Engineer: The site on the ribonuclease P protein component mixes aromatic rings with positively charged side chains. How does a small helical binder cover the greasy patches while accommodating the charges?

Target: MNSWREARLRKHADYQSVYAASRKQFSASMTYFCRVRPADAPPVLPSAAIPRVGLTAGRVMGKAVERNRIKRRMREAVREHLQLLPGCVDVVLHPRKSVMTMEFTALSREVAEIFAKIAARIEREGVDALRAEQERQLAEPRKPWPGRARKPTPQKQAKP

Starting minibinder, 63 residues: QEHSPEYYDLSNRFANALWDYATELVKREAAARGIKLDLYQLTSEVFELVSKGMDVFDRVMNQ

The predicted pose of the binder on its target:
């Protein structure tokens, strides 16, 4: 059985769950999101204990052929380093346009650094504590701007 | 690709701020057009704007 197929985050709803449970993070060439899967998430055989990685490449990367090429390069880099991730995580990677011109070794190293940071945080903080933090984030409304939960209403506010 | 740590710090701060503004812009445009976006769709559109802005940033910073 080819375990890399089971290590892919495929479903639209799973991407939404990652985005909802986490906040954007940046590396030199990518934006990424990471969640620890809920303790009661449905298992899919033993594969429920493997990491899952989703890839997106937007229209700015070019047409379908170019987007598929960058996804293949990203999947190769992910496959090389998948063992760095604990089995309980879902990761989404969003390469920026600069990735299209990177040498593969630089791309692969950056993916390894991202995965190492994720693994280090989980080891340091623990799965249960991270799940609790994610549950608190899901219970809070998303802010449209930094700061308050609701939009300021300047016409209702007195001058400072 | 041999940028300083200071370059990457500035780049990431710019990307983060751009993300927040792009998120508000996409929400406002979708509402004005009567389009409902789920979180996946919203994040995808925000990435398009952020990617374009980071391309400009990179060109300016590497001249």
């Amino acid at each position: 059985m080819n375990s890399w197929r089971e290590a892919r985050l495929r479903k639209h709803a799973d991407y939404q769950s990652v985005y909802a449970a986490s906040r954007k993070q940046f590396s030199a060439s990518m934006t990424y999101f990471c969640r620890v899967r809920p303790a009661d998430a449905p298992p899919v055989l033993p594969s429920a204990a493997i990491p899952r990685v989703g890839l997106t490449a937007g229209r700015v990367m070019g047409k379908a052929v170019e987007r598929n090429r960058i996804k293949r390069r990203m999947r190769e880099a992910v496959r090389e380093h998948l063992q760095l991730l604990p089995g309980c995580v879902d990761v989404v990677l969003h390469p920026r346009k600069s990735v299209m011109t990177m040498e593969f070794t630089a791309l692969s190293r950056e993916v390894a650094e991202i995965f190492a940071k994720i693994a280090a945080r989980i080891e340091r903080e623990g799965v249960d504590a991270l799940r609790a933090e994610q549950e608190r984030q899901l219970a809070e409304p998303r802010k449209p701007w930094p700061g308050r939960a609701r939009k300021p209403t300047p016409q209702k506010q007195a001058k400072p | 690709q041999e940028h300083s740590p200071e370059y990457y710090d500035l780049s990431n701060r710019f990307a983060n701020a751009l993300w927040d503004y792009a998120t508000e812009l996409v929400k406002r445009e979708a509402a004005a057009r009567g389009i409902k976006l789920d979180l996946y769709q919203l994040t995808s559109e925000v990435f398009e704007l952020v990617s374009k802005g980071m391309d400009v940033f990179d060109r300016v910073m590497n001249q």

Analyst: Its two helices and connecting loop offer both nonpolar and polar groups. Every structure and outcome here is computed, not measured. Each trial alters the template, the best design so far, and residues are the binder's unless assigned to the target.

Engineer: Summarise the binding consequence of W19Y/R28E/E48P.

Analyst: Greatly reduced predicted binding, with no reliable pose. In the first helix, W19 lies against target K24, T31 and F33, and R28 against target W145. E48 hydrogen-bonds to the backbone of target R59 and V60. Proline cannot do that and may distort the second helix, though any of these substitutions could be responsible.

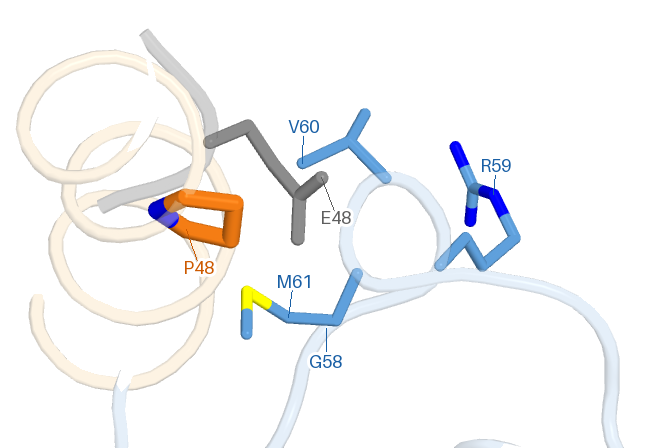
E48P near target G58, R59, V60 and M61, with the old side chain gray, the new one orange and target residues blue. Dashes in these pictures mark polar contacts in a single prediction; the text goes by what most predictions agree on, which may be fewer bonds.

Engineer: Any benefit from D20Q/F47S/M54W?

Analyst: None. It is a large predicted liability, and the placement becomes uncertain. Glutamine lacks the charge for D20's salt bridge with target K24, serine removes the ring against target H94, and tryptophan adds bulk where M54 meets target R96. Their effects cannot be separated.

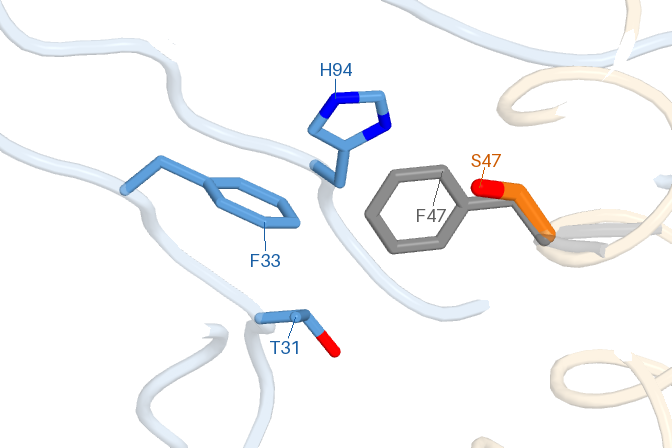
F47S, overlaid on the earlier pose, near target T31, F33 and H94.

Engineer: Is L39G/Y40K better, worse or the same?

Analyst: Far worse in the prediction, without a dependable pose. Early in the second helix, L39 covers target Y19 and A20, while Y40 covers target H12, Y15 and Q16. Losing both leucine and ring probably strips this patch of nonpolar surface.

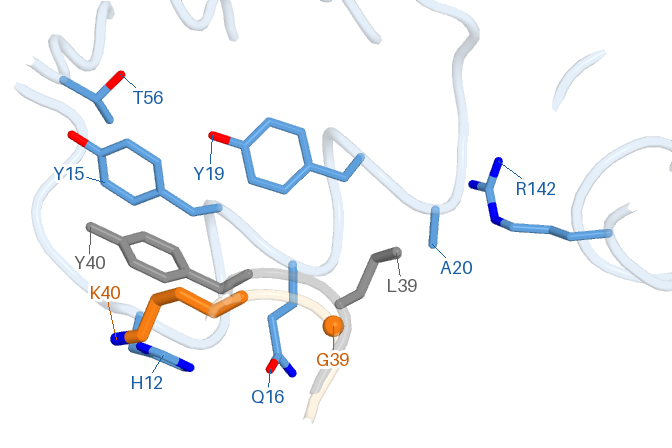
L39G/Y40K, overlaid on the earlier pose, near target H12, Y15, Q16, Y19 and A20.

Engineer: What does Y40R/T43V/S51Q do to binding?

Analyst: Predicted binding is essentially unaltered, so the template stays. R40 keeps tyrosine's partners and hydrogen-bonds to target H12, suggesting that a ring is optional here. V43, shaped like threonine, still touches target Y19 and F33. Q51 reaches beyond target V60 to its M61, R96 and K97, but the added contacts bring no net gain.

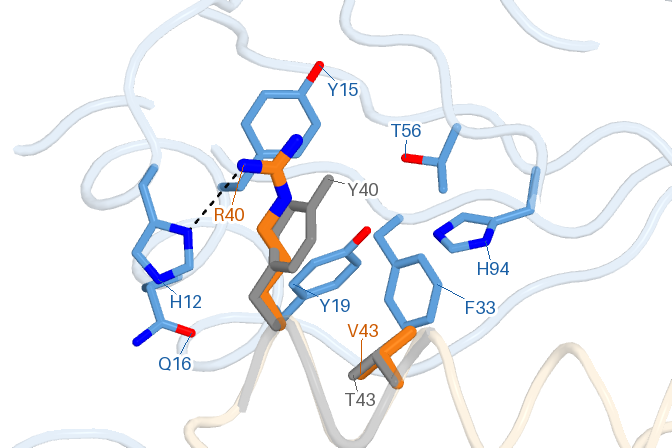
Y40R/T43V near target H12, Y15, Q16, Y19 and F33.

Engineer: Does V50F/D58E bring any benefit?

Analyst: Yes, a predicted benefit, and it becomes the template. V50 has no stable partner, whereas F50 reaches target F26 and R96. D58 only grazes target S98, while the longer E58 forms a salt bridge with target R96. F47 also gains target P95 and R96, although Y8 leaves target A28 and N16 loses its hydrogen bond to target K24. Longer reach plausibly helps, but neither substitution is tested alone.

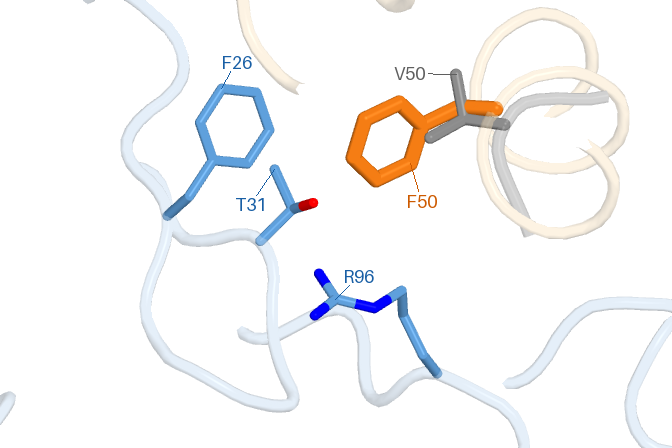
V50F near target F26, T31 and R96.

Engineer: How does E45Q/E58M compare with that template?

Analyst: About the same in the model, and it is not kept. These neutral side chains give up the salt bridges to target R59 and R96, respectively. E48 also loses target G58 and R59, while K52 gains target V60. Apparently neither bridge is indispensable.

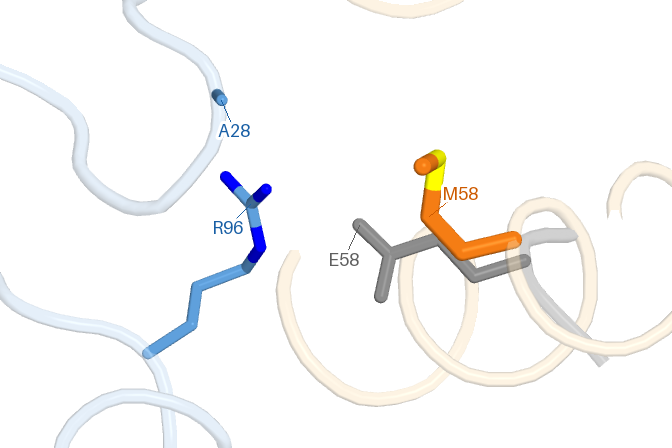
E58M near target A28 and R96.

Engineer: Summarise the effect of L39A/F50L.

Analyst: Sharply reduced predicted binding, with no trustworthy pose. Alanine offers target Y19 and A20 less surface than L39 does, and leucine replaces the ring against target F26 and R96. Thinner packing at either patch could explain it.

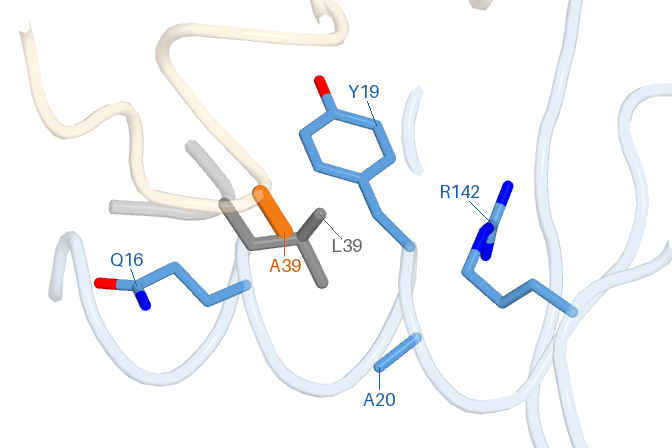
L39A near target Q16, Y19, A20 and R142.

Engineer: Is anything gained from A15Y/N16D/D38Q?

Analyst: No, it is a severe predicted liability, and the pose is unresolved. A15 and N16 both touch target F26, where added bulk or charge may fit poorly. In the loop, D38 hydrogen-bonds to target H12 and touches target Q16, an arrangement that longer, neutral glutamine might disturb.

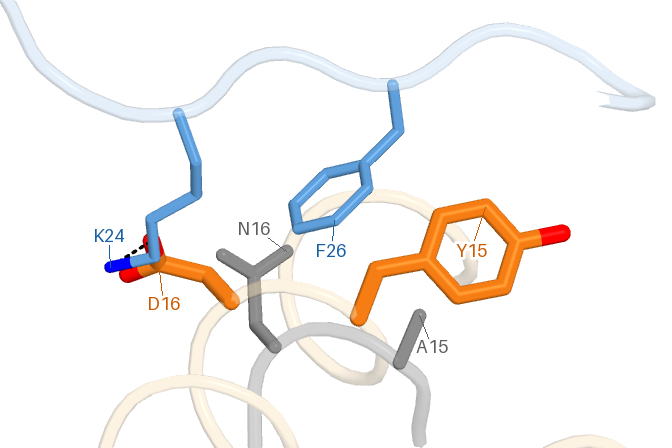
A15Y/N16D near target K24 and F26.

Engineer: Where does W19E/F50L/S51L stand against the template?

Analyst: Far worse by prediction, with no credible placement. W19 spans target K24, F26, T31 and F33, a largely nonpolar surface that glutamate should suit badly. F50 also loses its ring, and S51 grows beside target V60, so the blame may be shared.

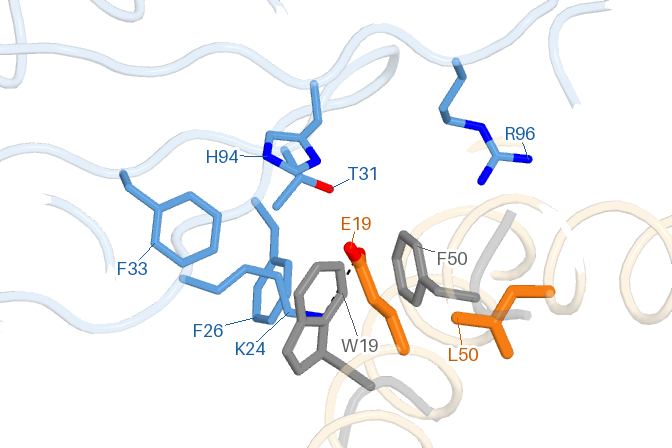
W19E/F50L near target K24, F26, T31, F33 and R96.

Engineer: What is the consequence of N16L/F47V?

Analyst: Much weaker predicted binding, and no reliable pose. F47 nestles among target T31, H94, P95 and R96, and valine is probably too short to fill that space. Leucine also replaces polar N16 beside target F26 and may contribute.

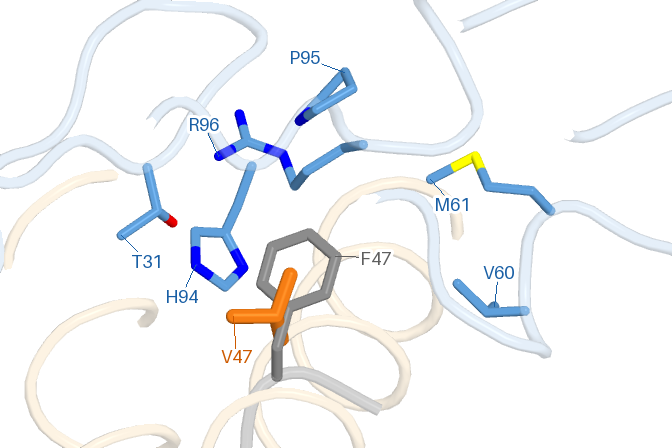
F47V, overlaid on the earlier pose, near target T31, H94, P95 and R96.

Engineer: Any advantage in Y21F/E45D?

Analyst: None. The modelled penalty is large. Position 21 has no persistent target contact either way. The shorter D45 misses target R59, and E48 loses target G58 and R59. Yet E45Q/E58M tolerates those same losses, so the contacts do not explain this result.

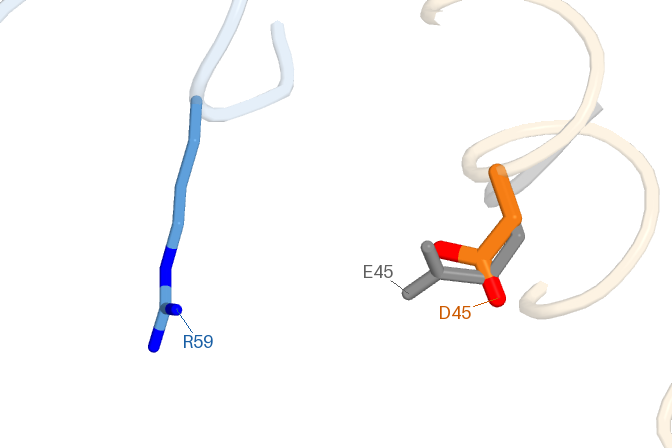
E45D near target R59.

Engineer: Is A15W/M54E better, worse or level?

Analyst: Worse in the prediction. W15 touches target F26 as alanine does, so even a large residue can be accommodated. E54 adds a salt bridge to methionine's contact with target R96, but E58 loses its own, and F47 leaves target P95. The acids may be competing for the same arginine.

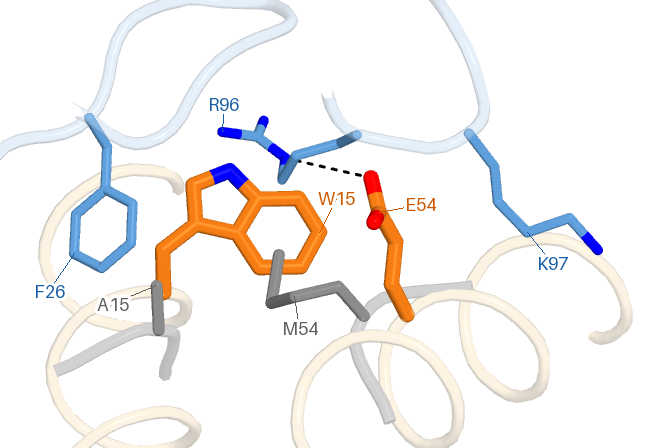
A15W/M54E near target F26, R96 and K97.

Engineer: Summarise what F50I/E58Q does.

Analyst: Greatly reduced predicted binding. I50 only brushes target F26 and misses target R96, Q58 loses the salt bridge, and F47 slips off target P95. N16 regains its hydrogen bond to target K24. Since a variant with neutral M58 holds level, the missing ring is the likelier cause.

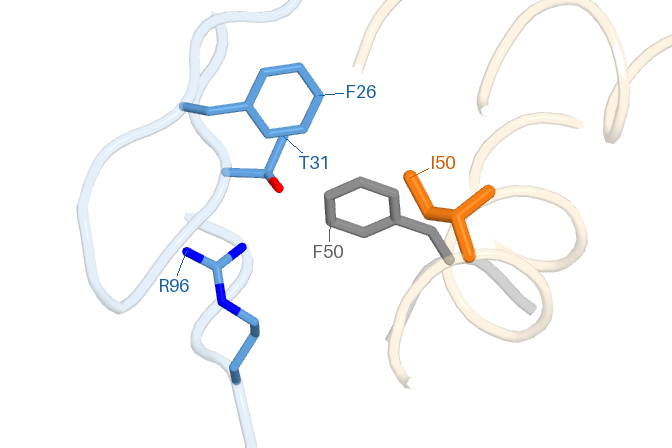
F50I near target F26, T31 and R96.

Engineer: Any binding benefit from Y8E/N16H/S44E?

Analyst: Yes, a computed benefit, making this the template. H16 touches target K24 as well as asparagine's partner, target F26. Position 8 still lacks a stable contact, while E44, unlike serine, grazes target T56, G58 and H94. Elsewhere, L39's backbone hydrogen-bonds to target Q16 and D55 pairs with target R96, while M54 leaves that arginine and E48 leaves target G58. Histidine's ring and extra negative charge near a basic surface may both help, but no substitution is isolated.

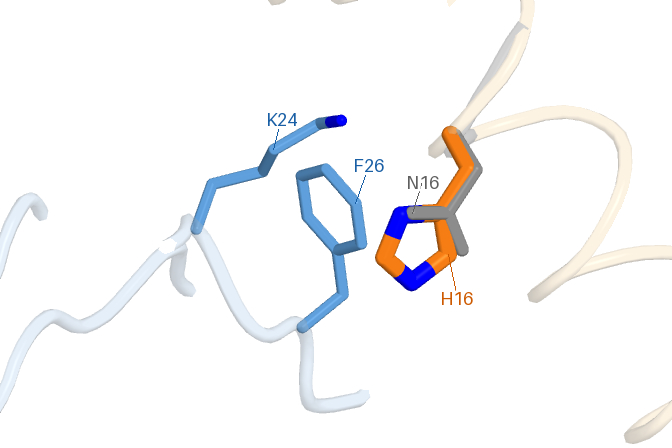
N16H near target K24 and F26, with the old binder overlaid on the new pose.

Engineer: Is R28V/E48K/E58D better, worse or the same?

Analyst: Worse, by prediction. V28 still touches target W145, and D58 keeps the bridge to target R96. K48 retains target V60 but loses glutamate's salt bridge with target R59. Repulsion between the positive charges is a plausible cause.

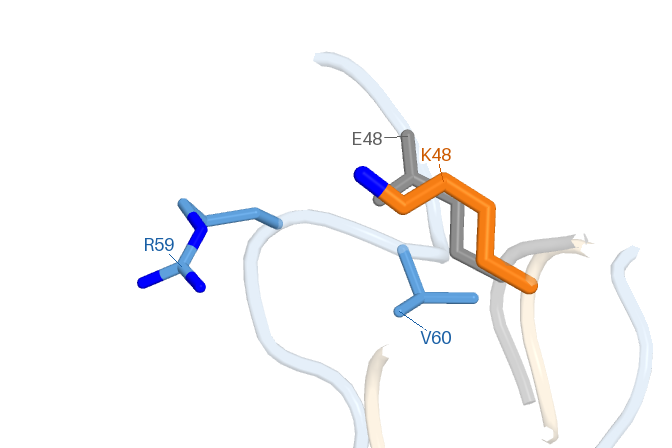
E48K near target R59 and V60.

Engineer: And the consequence of D20W/G34S/K36Y?

Analyst: Heavily reduced predicted binding, with an uncertain pose. Tryptophan cannot reproduce D20's salt bridge with target K24. G34 and K36 have no lasting target contacts, though replacing them might reshape the loop.

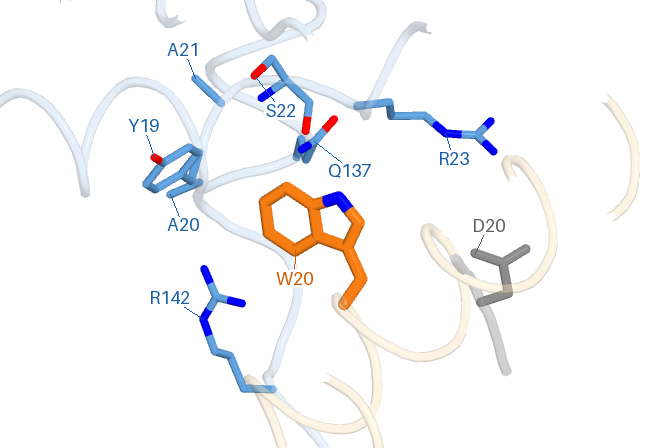
D20W, overlaid on the earlier pose, near target Y19, A20, A21, S22 and R23.

Engineer: Which design comes out best overall?

Analyst: The one combining V50F/D58E with Y8E/N16H/S44E. It is predicted to be far better than the start, with a confidently modelled interface.

Final sequence: QEHSPEYEDLSNRFAHALWDYATELVKREAAARGIKLDLYQLTEEVFELFSKGMDVFERVMNQ

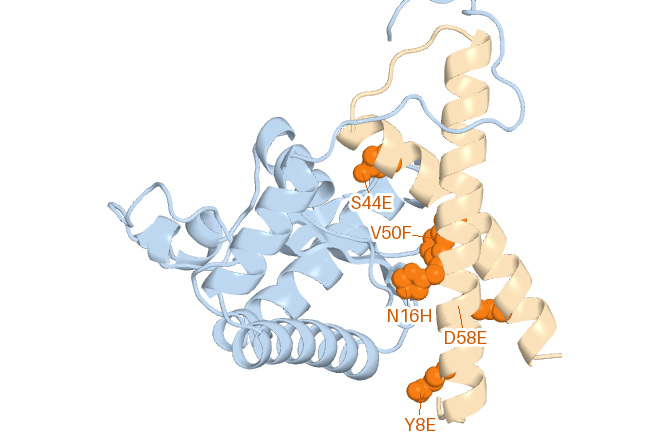
The final complex, target pale blue and binder pale orange, with side chains that differ from the start as orange spheres.

Engineer: What does this target want from a binder?

Analyst: Judging from grouped substitutions, the predictions favor an aromatic core: W19 over target K24, F26, T31 and F33, F47 by target H94 and P95, and F50 against target F26. H16 fits alongside. Leucine at 39 covers target Y19 and A20, while position 40 accepts tyrosine or arginine, and 43 threonine or valine.

Around that core they favor acids, with D20 facing target K24, E48 facing target R59, and D38 hydrogen-bonding to target H12. The salt bridges from E45 and E58 appear more expendable. They argue against shrinking residues 19, 39, 47 or 50, putting proline or lysine at 48, and crowding target R96 with another acid at 54.